Side-chain changes in a minibinder for shikimate kinase

The target was shikimate kinase from Bacillaceae.

Target sequence: MTKNETVYLTGFMGAGKTTSGKLLAEKLNISFKDLDVLIQEQTGKTIPDIFAEEGEKGFREREYEALKMVSGSEAVVATGGGIVETPEARDLLSKSCCFYLSVPFEELFERIEGDETRPIALLEKPKLQKRYEKRLPFYESCGKTIDCASLTPDQLSEELVKILQDARSSCGK

Starting binder sequence: QKEKYKALVRRLIRELIKAAKRYGYDTDSFRKLQERMIEEAKDEESYDDFLETFYYIRYRIREKKKDKEEPKDKPEKKKQ

All structures and binding effects described here were computed from models, and none was measured.

The first design made Leu33Ile + Tyr59Arg in the starting binder, which served as the template, and was predicted to hold the target more weakly. In helix 2, Leu33 had rested against the target's Phe51 and Ala52, whereas isoleucine met Pro48 and Ala52 and missed the aromatic ring. In helix 3, Tyr59 had covered the target's Gly14, which arginine only grazed. Either loss of packing could have been responsible.

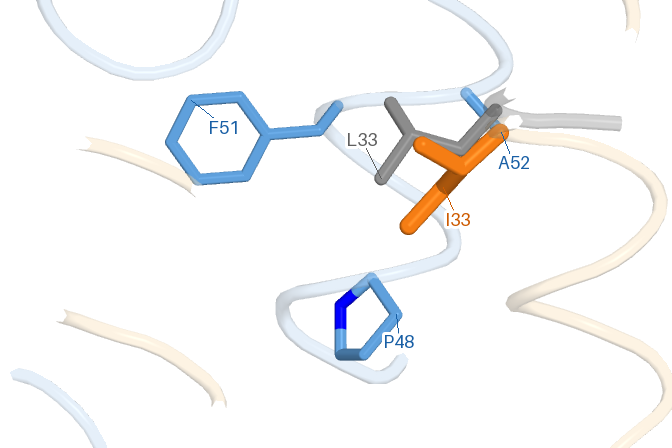
Leu33Ile beside the target's Pro48, Phe51 and Ala52, with the old side chain in gray, the new one in orange and target residues in blue. The close-ups each come from a single predicted structure, whose polar contacts are dashed; the text goes by what most predictions agree on, which may be fewer bonds.

Arg11Phe + Asp49Asn + Leu51Ile was modeled next and appeared to leave binding about the same. Phenylalanine in helix 1 replaced a positive charge near the target's Arg118 with a nonpolar contact to Ile120. In helix 3, Asn49 traded a salt bridge with the target's Arg131 for a hydrogen bond and escaped repulsion from Glu56, while Ile51 kept the target's Glu124 but lost Lys127. The binder also shifted, and gains and losses may have canceled. The template was retained.

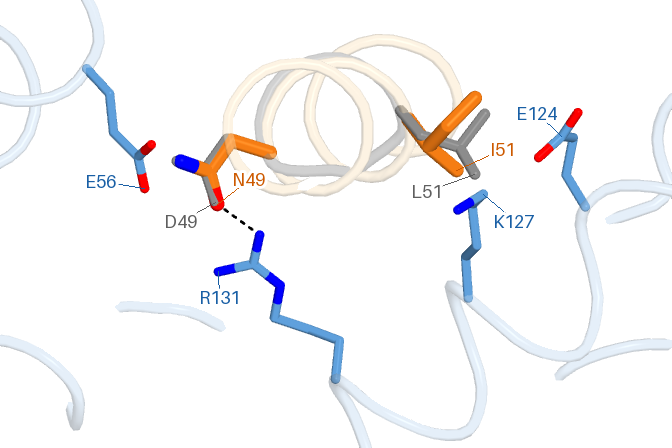
Leu51Ile and Asp49Asn with the target's Glu56, Glu124, Lys127 and Arg131.

Predicted binding after Phe30Leu + Leu51Phe deteriorated. The new side chains had the same partners as the old: the target's Pro48 for position 30 in helix 2, and its Glu124 and Lys127 for position 51. Elsewhere, the binder's Tyr47 parted from the target's Lys127. A bulky ring at 51 may have displaced this neighbor, although the two changes could not be judged separately.

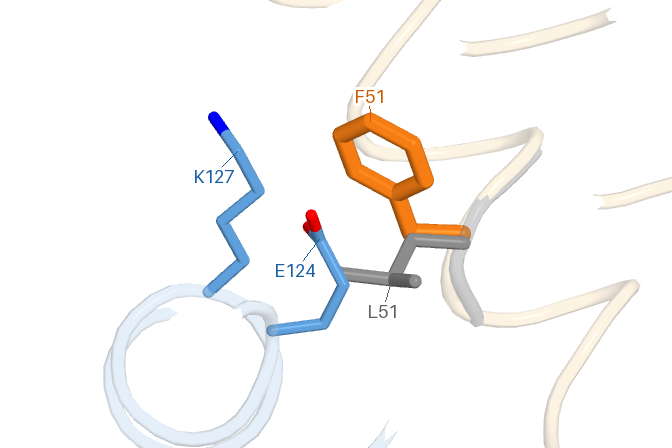
Leu51Phe with the target's Glu124 and Lys127.

With Asp49Asn + Ile57Leu + Arg62Lys, all in helix 3, the binder was expected to bind more avidly. Asn49 again hydrogen-bonded to the target's Arg131 without placing a negative charge near Glu56. Leu57 extended a contact with the target's Pro48 to include Ile47. Arg62 had only brushed the target, but lysine donated hydrogen bonds to the backbone of its Ile112 and Glu113. Any of these could have helped, and the design became the template.

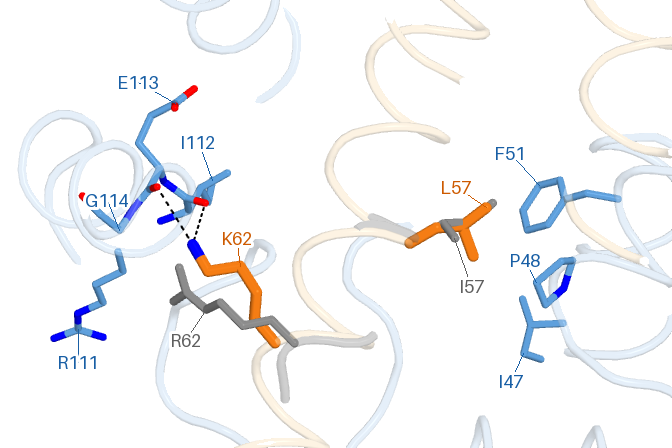
Arg62Lys and Ile57Leu with target residues including Ile47, Pro48, Ile112 and Glu113.

For Asp48Asn + Leu51Ile + Tyr55Leu, the computed verdict was worse binding. Along helix 3, neutral Asn48 reduced a salt bridge with the target's Lys127 to a hydrogen bond, and Ile51 again fell short of that lysine. Leu55 stayed among the target's nonpolar Met13, Ile112 and Leu128 but could not reproduce tyrosine's hydrogen bonds to Glu113 and Glu124. All three changes gave something up, and none was kept.

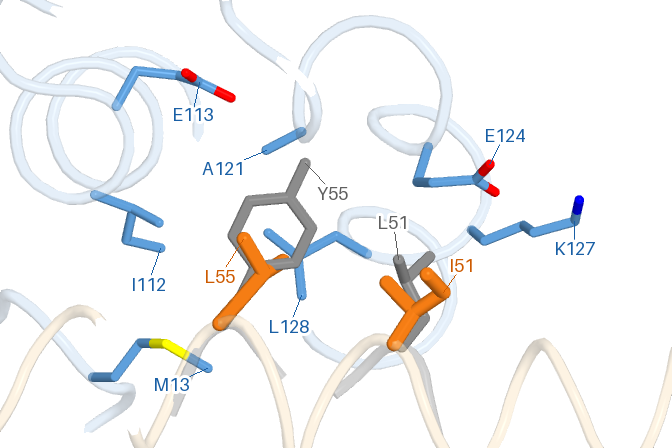
Tyr55Leu and Leu51Ile with target residues including Met13, Ile112, Glu124, Lys127 and Leu128.

On adopting Phe30Tyr, the binder was predicted to hold the target about equally tightly. Either ring lay against the target's Pro48, as aromatic rings often do with proline, and the added hydroxyl found no hydrogen-bond partner on the target. The template kept phenylalanine.

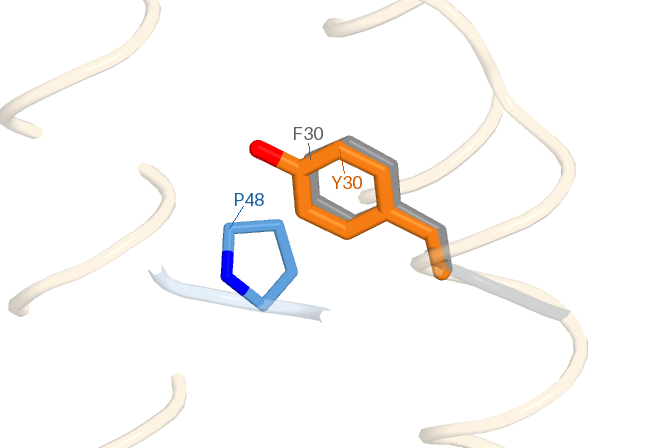
Phe30Tyr beside the target's Pro48.

The next model carried Leu51Val + Thr53Ile, which appeared to enhance binding. Though smaller than leucine, Val51 still reached the target's Glu124 and Lys127. Position 53, also in helix 3, continued to face the target's Phe51, now with a wholly nonpolar side chain that plausibly suited the ring better than threonine had. The binder's Tyr55 also gained contact with the target's Phe109. The credit belonged to the pair, and both changes entered the template.

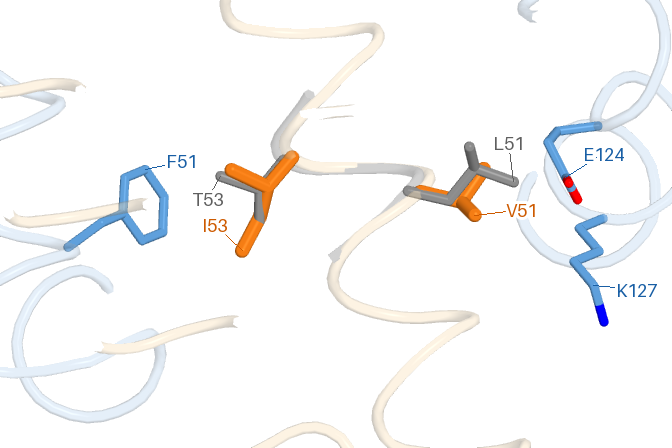
Leu51Val and Thr53Ile with the target's Phe51, Glu124 and Lys127.

After Leu12Val + Arg36Lys, predicted binding deteriorated sharply. Val12 in helix 1 actually made firmer contact with the target's Ile120 than leucine had. In helix 2, however, Arg36 had hydrogen-bonded to the backbone of the target's Ala52 and Glu53 and lain along Glu54 and Gly55, whereas lysine merely touched Ala52. Arginine's broad guanidinium group can engage several carbonyls at once, so its removal was the likelier cause, though it was not tested alone.

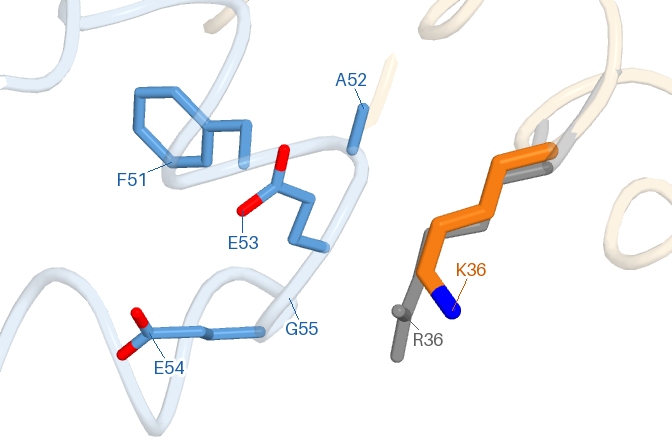
Arg36Lys beside the target's Phe51, Ala52, Glu53, Glu54 and Gly55.

With Ser29Asp + Leu33Ala, the binder was expected to bind far less avidly. Ser29 in helix 2 had hydrogen-bonded to the target's Thr46 and Asp49. Aspartate lost those bonds and set its own negative charge beside that of the target's Asp49. Ala33 was too short to reach the target's Phe51, and the binder's Lys32 lost its salt bridge to the target's Glu53. Repulsion and poorer packing probably combined to loosen this helix.

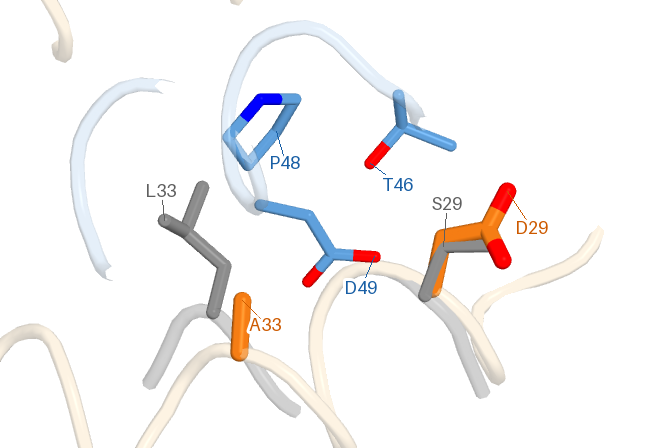
Ser29Asp and Leu33Ala near the target's Thr46, Pro48 and Asp49, with the old binder laid onto the new pose.

The computed verdict on Tyr55Leu alone was worse binding. In this template, Tyr55 lay among the target's Met13, Phe109, Ala121, Glu124 and Leu128 and hydrogen-bonded to the backbone of Ala121 and Lys125. Leucine picked up the target's Ile112 but lost Phe109, Glu124, Leu128 and the hydrogen bonds. The binder's Tyr47 and Val51 also left the target's Lys127. Leucine seemed too small for the pocket, although the missing hydroxyl offered another explanation.

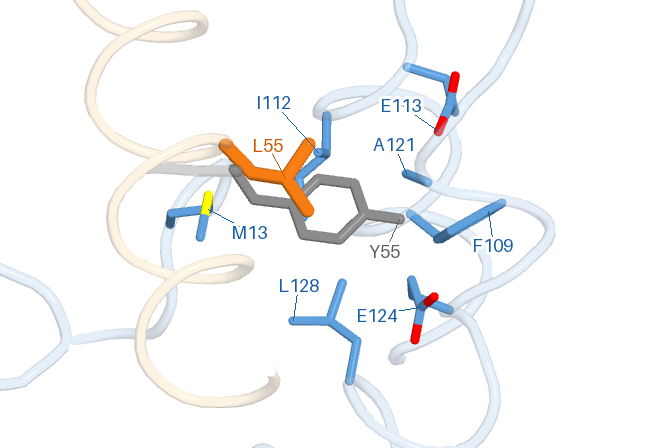
Tyr55Leu with target residues including Met13, Phe109, Ile112, Ala121, Glu124 and Leu128.

Were Glu15Tyr + Phe54Ile adopted, the prediction was that the target would be held about as tightly as before. In helix 1, Tyr15 touched the target's Ala121 where glutamate had touched Ile120. In helix 3, Phe54 had met that same Ala121, but isoleucine made no lasting contact. One ring may simply have stood in for the other, and the template was unchanged.

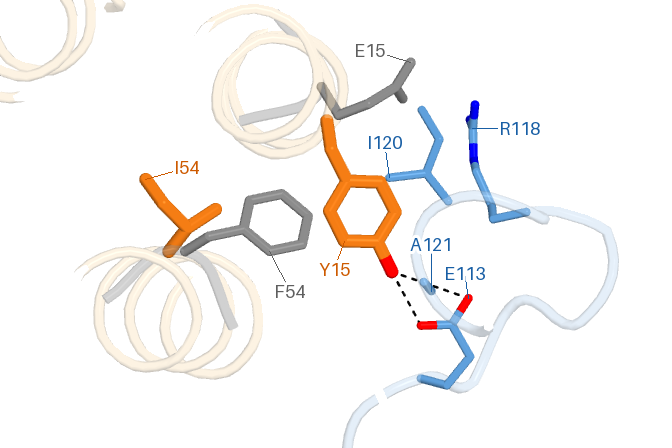
Glu15Tyr and Phe54Ile near the target's Glu113, Arg118, Ile120 and Ala121.

Leu33Phe + Glu63Tyr + Glu76His appeared in the model to impair binding. Phe33 retained the target's Phe51 but lost Ala52. In helix 3, Tyr63 gave up glutamate's hydrogen bond to the target's Thr18 and found nothing in its place, while loop position 76 stayed clear of the target with either residue. The cause remained uncertain, but every design that replaced Leu33 had now fared worse, always in company with other changes.

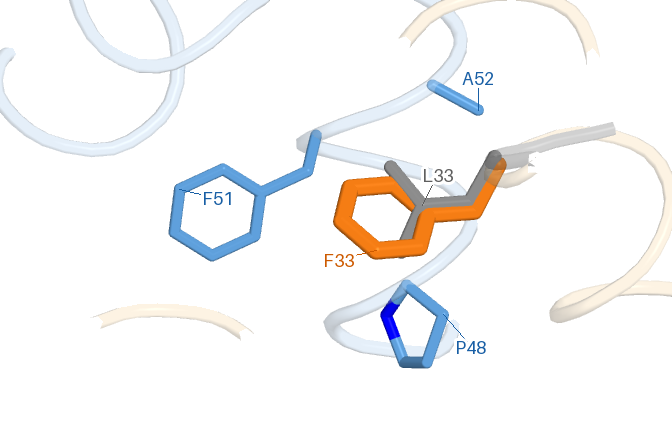
Leu33Phe with the target's Pro48, Phe51 and Ala52.

Predicted binding after Arg11Ile remained comparable. Isoleucine settled against the target's Ile120, which arginine had only skimmed, but the binder's Lys62 lost its hydrogen bond to the backbone of the target's Glu113. A better nonpolar match in this part of helix 1 thus brought no net benefit, and Arg11 stayed.

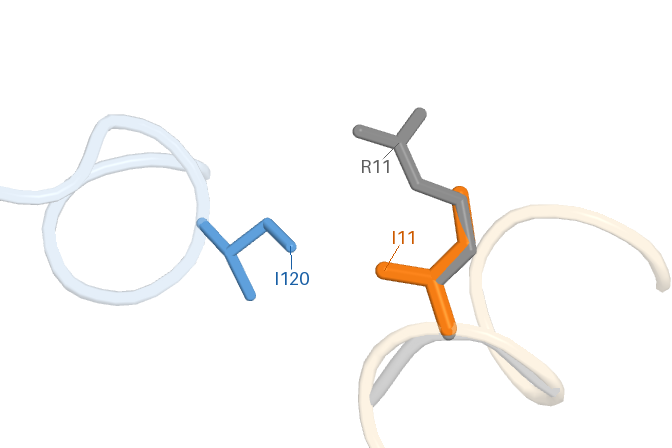
Arg11Ile beside the target's Ile120.

With Tyr55Phe, the binder was expected to bind more avidly. Phenylalanine kept tyrosine's contacts with the target's Met13, Phe109, Ala121, Glu124 and Leu128 while giving up the backbone hydrogen bonds. Taken with the leucine result, this suggested that the ring mattered and that the hydroxyl did not repay the cost of burying a polar group. The binder's Tyr56 also gained the target's Ile47, and the improvement came despite the binder's Glu63 and Asp67 losing their bonds to the target's Thr18 and Lys22. This design became the template.

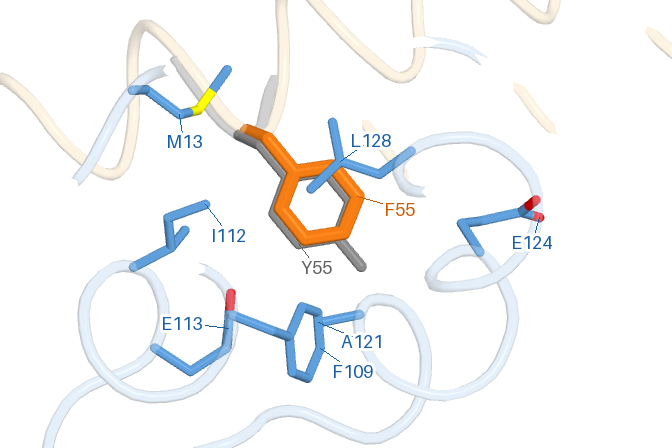
Tyr55Phe with target residues including Met13, Phe109, Ala121, Glu124 and Leu128.

For Tyr59Asp, the computed verdict was much worse binding. The tyrosine ring had covered the target's Gly14 and Ile112, whereas the short, charged aspartate scarcely reached Met13 and Gly14. Farther away, the binder's Glu15 lost a salt bridge to the target's Arg118. As with the earlier arginine, a charged side chain seemed a poor substitute for a flat ring over glycine, and here the change was tested alone. Tyr59 was retained.

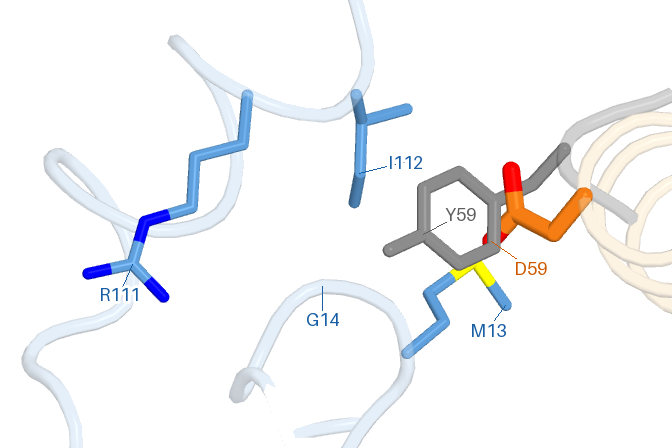
Tyr59Asp near the target's Met13, Gly14, Arg111 and Ile112.

On adopting Tyr47Arg, the binder was predicted to hold the target far more weakly. Tyr47 in helix 3 had lain against the target's Glu124 and Lys127 and hydrogen-bonded to the glutamate. Arginine might have paired with that acid, but it formed no stable contact, perhaps because the lysine repelled it. The binder shifted, and its Glu15 parted from the target's Arg118 and Ile120, suggesting that the ring had helped to set the whole pose. The change was discarded.

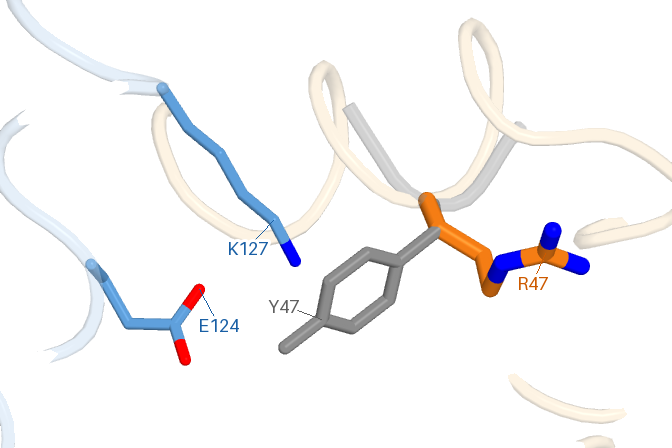
Tyr47Arg near the target's Glu124 and Lys127.

The best design overall was therefore the template carrying Asp49Asn + Leu51Val + Thr53Ile + Tyr55Phe + Ile57Leu + Arg62Lys. It was predicted to bind far better than the starting binder, and its interface was modeled with confidence.

Final binder sequence: QKEKYKALVRRLIRELIKAAKRYGYDTDSFRKLQERMIEEAKDEESYDNFVEIFFYLRYRIKEKKKDKEEPKDKPEKKKQ

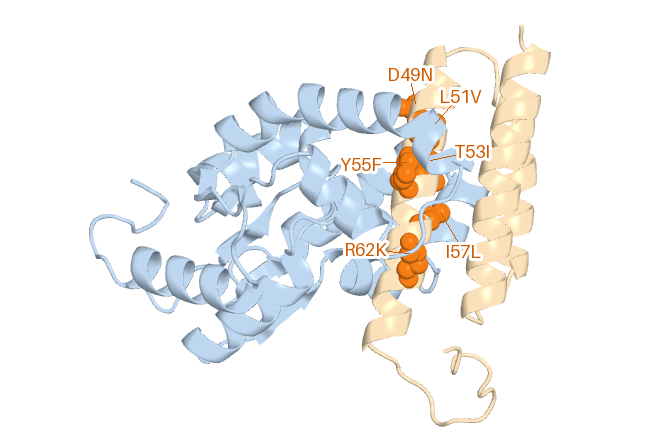
The final complex, with the target in pale blue, the binder in pale orange and the side chains that differ from the start as orange spheres.

For this target, the predictions favored aromatic rings at three positions in the binder's helix 3, each supported by a single change: Tyr47 against the target's Glu124 and Lys127, Phe55 in its pocket around Met13, Phe109 and Leu128, and Tyr59 over its Gly14 and Ile112. Evidence from combined changes favored a compact Val51 and nonpolar Ile53 and Leu57 in the binder, the latter two facing the target's Ile47, Pro48 and Phe51 patch. It also favored neutral Asn49 beside the target's Arg131 and Lys62 at the backbone of its Ile112 and Glu113. In helix 2, it supported keeping Ser29 as a small hydrogen-bond donor, Leu33 as a nonpolar contact and Arg36 as a partner for the target's backbone.

Binder positions 11 and 30 tolerated the substitutions tried, without predicted gain. The predictions argued against charged side chains in place of the binder's Tyr47 or Tyr59 and against leucine at 55. With less certainty, they also disfavored an acid at 29, a larger, smaller or beta-branched side chain at 33, lysine at 36 and a bulky ring at 51.